# Substitutions in a minibinder against a Deinococcus DUF7352 protein

The target was a DUF7352 domain-containing protein from Deinococcus, possibly a single domain of it, and the binder was a 94-residue minibinder.

Target sequence: MTRDIIFKYPLQHGPDGTVLTLPHGAQPVHAGLQRTGPQLWIRHVDSRQGPTDVRTFRIVATGEVFPVDAGHIATYFSGDLVWHVIELTRPKAPARPSSGWLS

Starting design: MEKLLKEFIFEGKKFKIIIKIFEFESGNYQLELWVYDENGELIDNGPVISPNLEKILKVAETYKSTAEEVVDKPYEEASKKIYEMQIEANKALQ

In silico complex, binder last:
């Protein structure tokens, strides 16, 4: 019987963002500041089976520009500062020979 | 149908930490961290996933060393070391 689970991931500031390998269909559900630093909560759907995706999350300030096709995940506060977590659009893979689980 | 490859348990005065490594049918490996406080409450969890078992095992050694270090430490010190460890693990598995 499959079960969903929410795992917590640390986030980093900076233009490179945080790159994670996640099960396909994983759903970011919240982001926020804990005493250790910013965190991202992600619901894993059927996380013990199936393929993974490489996904990238970035923290941006209010007023900071970011790619138009990025998705917004959450907004959280750090004192007077307001931070937004966005997900960058995954690059499409070019066509290639059969490999791994796709074959 | 996941297979549990390894499990490590570190129990101290402040925390119980369980580290698990699973192999999935997809060929991916998942290293999981589970942190429980002295009352048995789950207070932290998180995984890293990679198709590279050698990298997962190397990261797991860091997790084991950190767990052994922090199970008797105050919450603030333990949580900070775990946070930093997880950041480095994500980078190492890129």
């Amino acid at each position: 019987m499959t079960r969903d689970i929410i795992f917590k991931y640390p986030l980093q500031h900076g233009p490179d963002g945080t790159v994670l390998t996640l099960p396909h269909g994983a759903q970011p559900v919240h982001a926020g500041l804990q005493r250790t630093g910013p965190q991202l909560w992600i619901r894993h759907v059927d996380s013990r089976q199936g393929p993974t995706d490489v996904r990238t999350f970035r923290i941006v300030a209010t007023g900071e520009v970011f790619p138009v096709d990025a998705g917004h995940i959450a907004t959280y506060f750090s004192g007077d500062l307001v931070w937004h977590v966005i997900e960058l659009t995954r690059p499409k893979a070019p066509a290639r020979p059969s490999s791994g689980w796709l074959s | 149908m996941e297979k549990l490859l390894k499990e490590f348990i570190f129990e101290g005065k402040k925390f119980k930490i369980i580290i698990k490594i699973f192999e999935f049918e997809s060929g991916n490996y998942q290293l999981e961290l589970w942190v429980y406080d002295e009352n048995g409450e789950l207070i932290d969890n998180g995984p890293v996933i990679s198709p590279n078992l050698e990298k997962i095992l190397k990261v797991a050694e860091t997790y084991k060393s950190t767990a052994e270090e922090v199970v008797d430490k105050p919450y603030e010190e333990a949580s900070k070391k775990i946070y930093e460890m997880q950041i480095e693990a994500n980078k190492a598995l890129q």

The binder's second helix lay against the target, with Y83 packed among target P10, T36, G37 and Q39 and hydrogen-bonded to the backbone of target L11 and P38. On the same helix, I87 touched target P10 and Q12, and E76 formed a salt bridge with target R35.

Binder E2, F22 and F24 gathered around the target's loop residue R48, which paired with binder E32. Binder W34, P47, I49 and Q94 together covered target strand residues F7, Y9, V19 and T21. All structures were predicted, and every change in binding was computed from them rather than measured.

## 1. F24D, E76D and Y83L

With F24D, E76D and Y83L, computed binding went down sharply from the starting design, the initial baseline. The variant could not be placed reliably on the target. Each substitution altered a contact: F24 with target R48, E76 with target R35, and Y83 with the site around target P10. Leucine cannot make tyrosine's side-chain hydrogen bonds, but its share of the loss was not isolated.

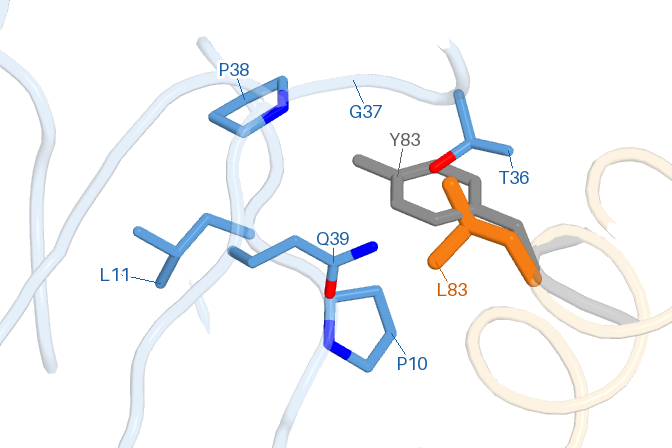
Y83L overlaid on the earlier pose near target P10, L11 and P38, with the old side chain gray, the new one orange and target residues blue. Dashes in these pictures mark polar contacts in a single prediction; a bond that most other predictions lack is treated as absent in the text.

## 2. Y83I and K91I

Pairing Y83I with K91I sent computed binding far down, and no dependable pose emerged. Binder K91 had only grazed target Q12, whereas Y83 had been closely engaged. The likelier cause was therefore the short, branched isoleucine at 83, which lacks both ring and hydroxyl.

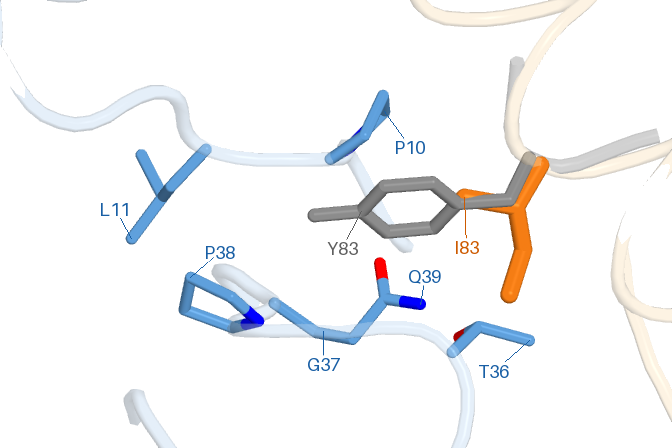
Y83I laid onto the earlier pose, with target P10, L11 and T36 through Q39.

## 3. E32K, Y83F and K91E

The combination of E32K, Y83F and K91E brought computed binding down steeply and left the pose uncertain. Phenylalanine kept the ring but lacked the hydroxyl for bonding to the backbone of target L11 and P38. Lysine at 32 reversed the charge that had paired with target R48. Either could have been costly, and neither was separated from K91E.

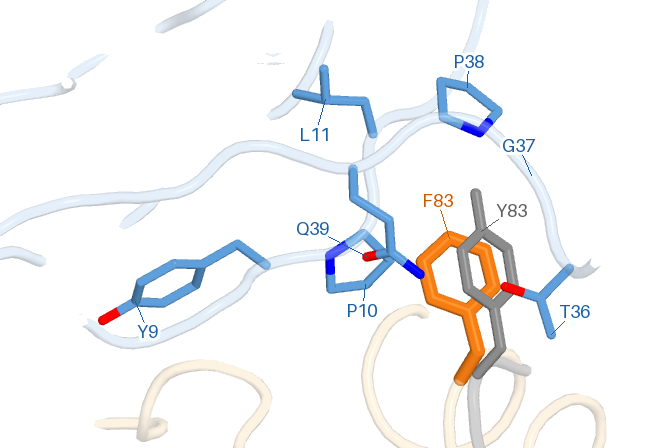
Y83F superimposed on the earlier pose beside target P10, L11, P38 and Q39.

## 4. A78L

Computed binding went up with A78L, and this variant became the baseline. Neither residue at this second-helix position made steady contact with the target. Elsewhere, binder N28 gained packing and a hydrogen bond with target T52, while binder E76 lost its packing and salt bridge with target R35. The larger side chain may have adjusted how the binder sat.

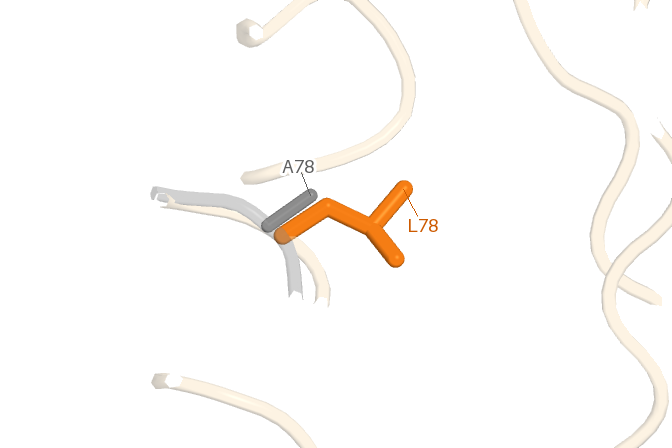
A78L, with no target residue near enough to show.

## 5. E2K and I49T

E2K with I49T drove computed binding far down, without a trustworthy pose. Binder E2 had rested against target R48, where a lysine could be repelled. On the fourth strand, binder I49 had covered target T21, L22 and P23, and threonine offers less nonpolar surface for that job. Both effects may have contributed.

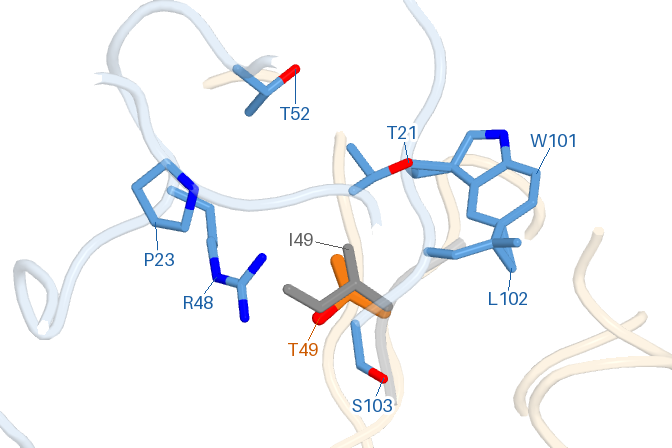
I49T with target residues including T21, P23, R48 and T52.

## 6. V59I, K80Q and N90Q

When V59I, K80Q and N90Q were introduced, computed binding went up, and all three were carried forward. On the second helix, Q90 kept asparagine's contact with target L20 and added hydrogen bonds to target Q12 and the backbone of target P10. Binder K91 also settled against target Q12.

Glutamine's extra methylene plausibly brought the amide within reach of these partners. Binder position 59 had no steady target contact and position 80 only marginal ones, though their contributions could not be excluded.

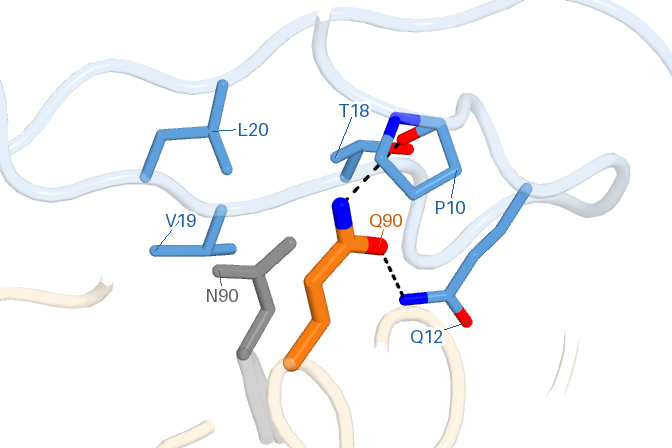
N90Q beside target P10, Q12 and L20.

## 7. E32L and K91M

Computed binding went down for the variant carrying E32L and K91M. Leucine on the third strand gave up the salt bridge to target R48, and methionine only brushed target Q12. Binder Q30 and P47 picked up contacts with target R48, but binder N28 and Q90 lost hydrogen bonds to target T52 and P10, and P47 left target Y9. The new contacts apparently did not make up for these losses.

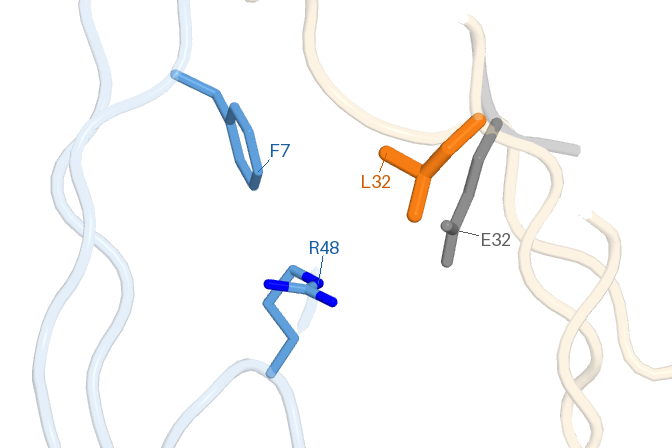
E32L next to target F7 and R48.

## 8. N45G, E76D and Q90E

Together, N45G, E76D and Q90E took computed binding down by a wide margin. No reliable pose was found. Charged glutamate cannot donate the hydrogen bond that binder Q90 had given to the backbone of target P10. Glycine may also have loosened the binder loop beside target F7 and K8, and aspartate shortened the reach toward target R35.

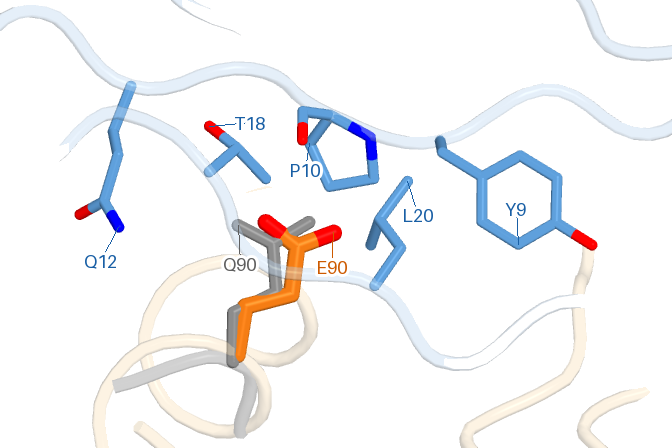
Q90E with target Y9, P10, Q12, T18 and L20.

## 9. E38K

The single substitution E38K pushed computed binding far down. This binder loop position had no steady target contact before or after, and binder E2 even gained a salt bridge with target R48. The contacts did not explain the drop.

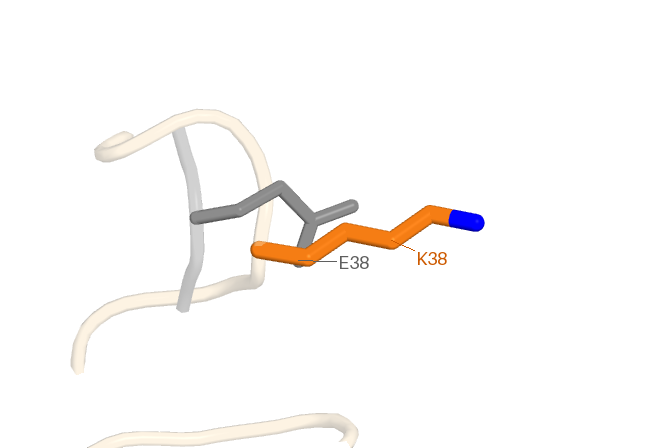
E38K, with no target residue within drawing distance.

## 10. F22W, Y75F and Q90R

After F22W, Y75F and Q90R, computed binding went down heavily. Tryptophan preserved the contact with target R48, and binder position 75 stayed out of the interface. Arginine at 90 lay against target Y9 and L20 but made neither of glutamine's hydrogen bonds to target P10 and Q12. That suggested a site suited to a neutral amide, although the other substitutions may have mattered too.

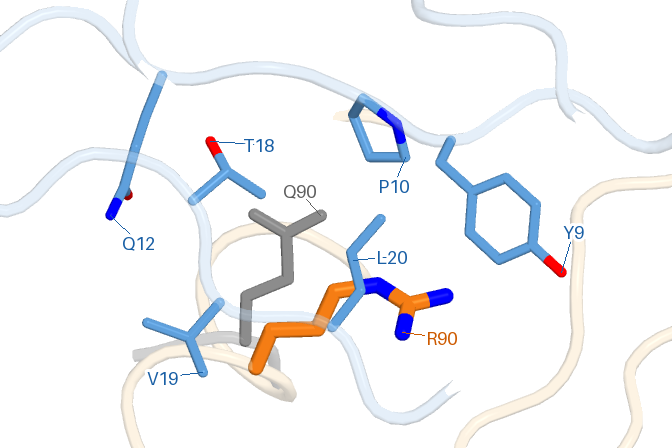
Q90R among target Y9, P10, Q12 and L20.

## 11. I49K

With I49K alone, computed binding went down. Lysine still touched target T21, reached target P23 and T52, and hydrogen-bonded to the backbone of target R48, which also gained a salt bridge from binder E2. However, binder N28 lost its hydrogen bond to target T52, binder D44 its salt bridge to target K8, and binder F24 its contact with target Q49. Accommodating the long, charged side chain seemed to cost more than it returned.

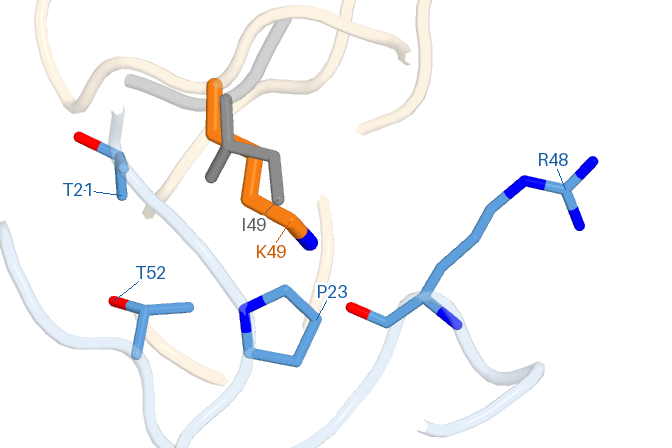
I49K near target T21, P23, R48 and T52.

## 12. E2L and Q80A

E2L and Q80A moved computed binding a long way down. Leucine still lay against target R48, and alanine gave up only a faint contact with target R35, so the contacts explained little. Like E2K, however, E2L removed a negative charge near target R48, which may have weakened electrostatic attraction.

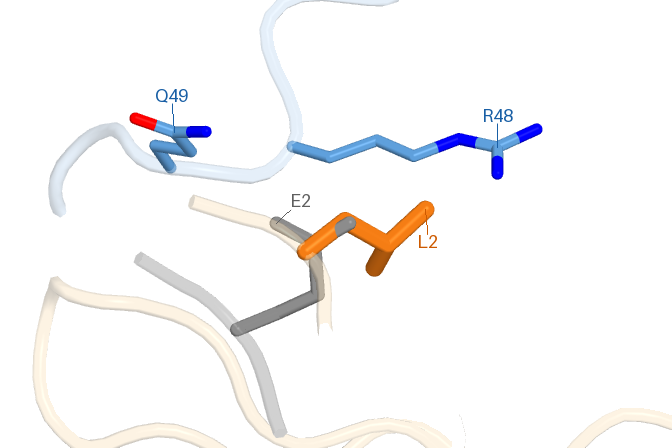
E2L alongside target R48 and Q49.

## 13. I18E and F24L

Computed binding went up with I18E and F24L, and both second-strand substitutions joined the baseline. Position 18 had no steady target contact, and L24 merely skimmed target R48, where phenylalanine had pressed against both R48 and Q49. The gain may have arisen elsewhere, since binder E2 formed a salt bridge with target R48 and binder Q94 a hydrogen bond with target Q12. That salt bridge had also appeared in variants 9 and 11, so it did not ensure improvement.

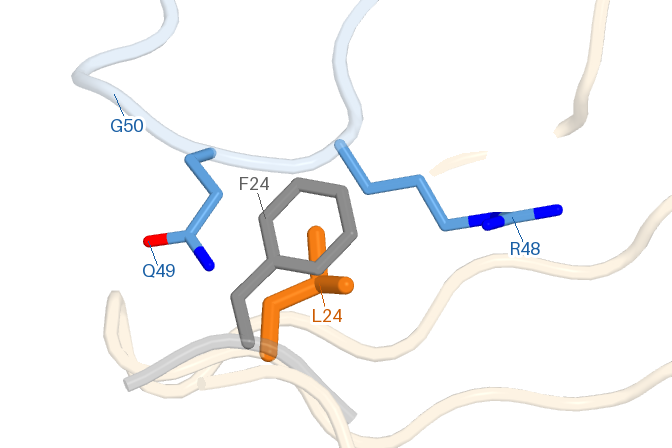
F24L beside target R48, Q49 and G50.

## 14. G46L

G46L brought computed binding down sharply. In its binder loop, G46 had made a backbone-to-backbone hydrogen bond with target K8. Leucine made no steady target contact, and the binder adopted a different pose. Having no side chain probably let glycine approach the target strand closely, or take the backbone shape that the pairing required.

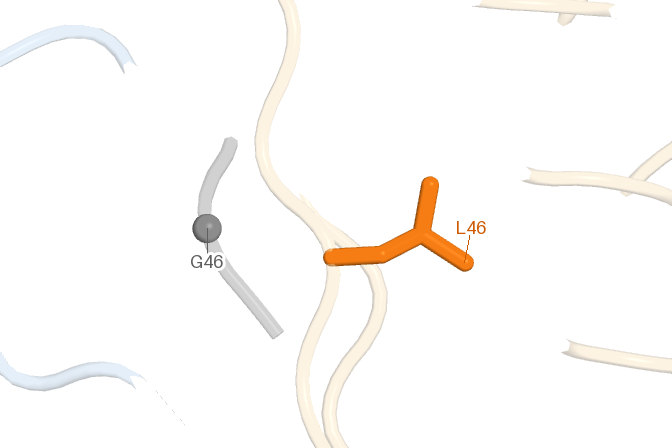
G46L with the old binder laid onto the new pose and no target residue close enough to draw.

## 15. M1Q

M1Q left computed binding essentially unchanged, and the baseline was retained. Both side chains only brushed target Q49, consistent with a binder terminus that contributed little.

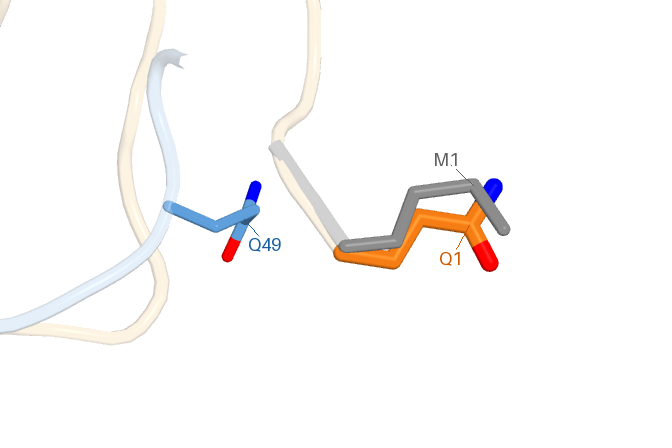
M1Q near target Q49.

## 16. L24F, Q30R and G46A

With L24F, Q30R and G46A, computed binding went far down. The restored F24 touched target Q49, and binder R30 formed a salt bridge and a hydrogen bond with target D46. However, binder positions 44 and 46 both lost their backbone pairing with target K8, and binder Q90 and Q94 lost their hydrogen bonds to target Q12. Taken with G46L, this suggested that even a methyl group was unwelcome at binder position 46, although G46A was not tried alone.

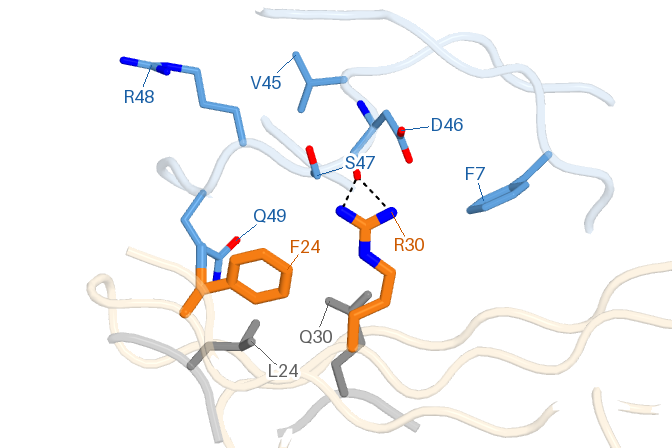
Q30R and L24F with target F7 and V45 through Q49.

## The resulting design

Variant 13 was the best overall, with computed binding far above the start. It carried I18E, F24L, V59I, A78L, K80Q and N90Q, and its interface was predicted with confidence.

Final sequence: MEKLLKEFIFEGKKFKIEIKIFELESGNYQLELWVYDENGELIDNGPVISPNLEKILKIAETYKSTAEEVVDKPYEELSQKIYEMQIEAQKALQ

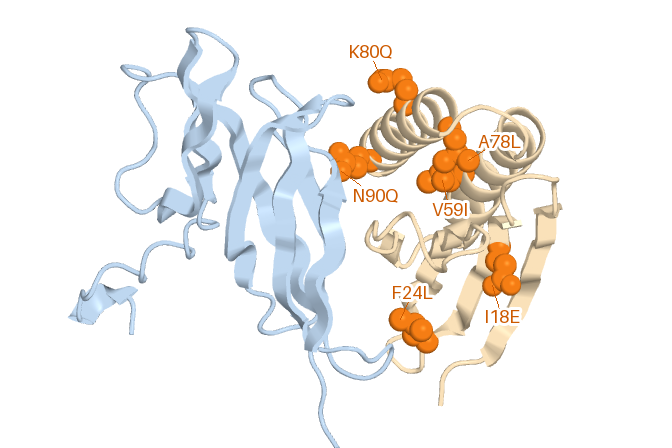
The whole final complex, with the target pale blue, the binder pale orange and side chains that differ from the start as orange spheres.

## What the predictions favor

Around target P10 and Q12, the predictions favored a helix combining close packing with hydrogen bonds. Binder Y83 bonded to the backbone of target L11 and P38, Q90 bridged target P10 and Q12, and binder Q86, I87, K91 and Q94 supported them. Every variant replacing Y83 or Q90 fared far worse, though always with other substitutions present.

Along the target strands, the preference was for glycine at binder position 46, pairing with target K8 alongside binder D44, and for nonpolar isoleucine at 49 against target T21. Around target R48, the favored binder kept acidic E2 and E32 and aromatic F22, while position 24 did not need a ring. Binder N28 added a hydrogen bond to target T52.

The predictions thus argued against removing the acids near target R48, adding a side chain at binder position 46, or trading away the tyrosine at 83 and the glutamine at 90. They also gave reason for care outside the interface, where A78L raised computed binding and E38K greatly lowered it.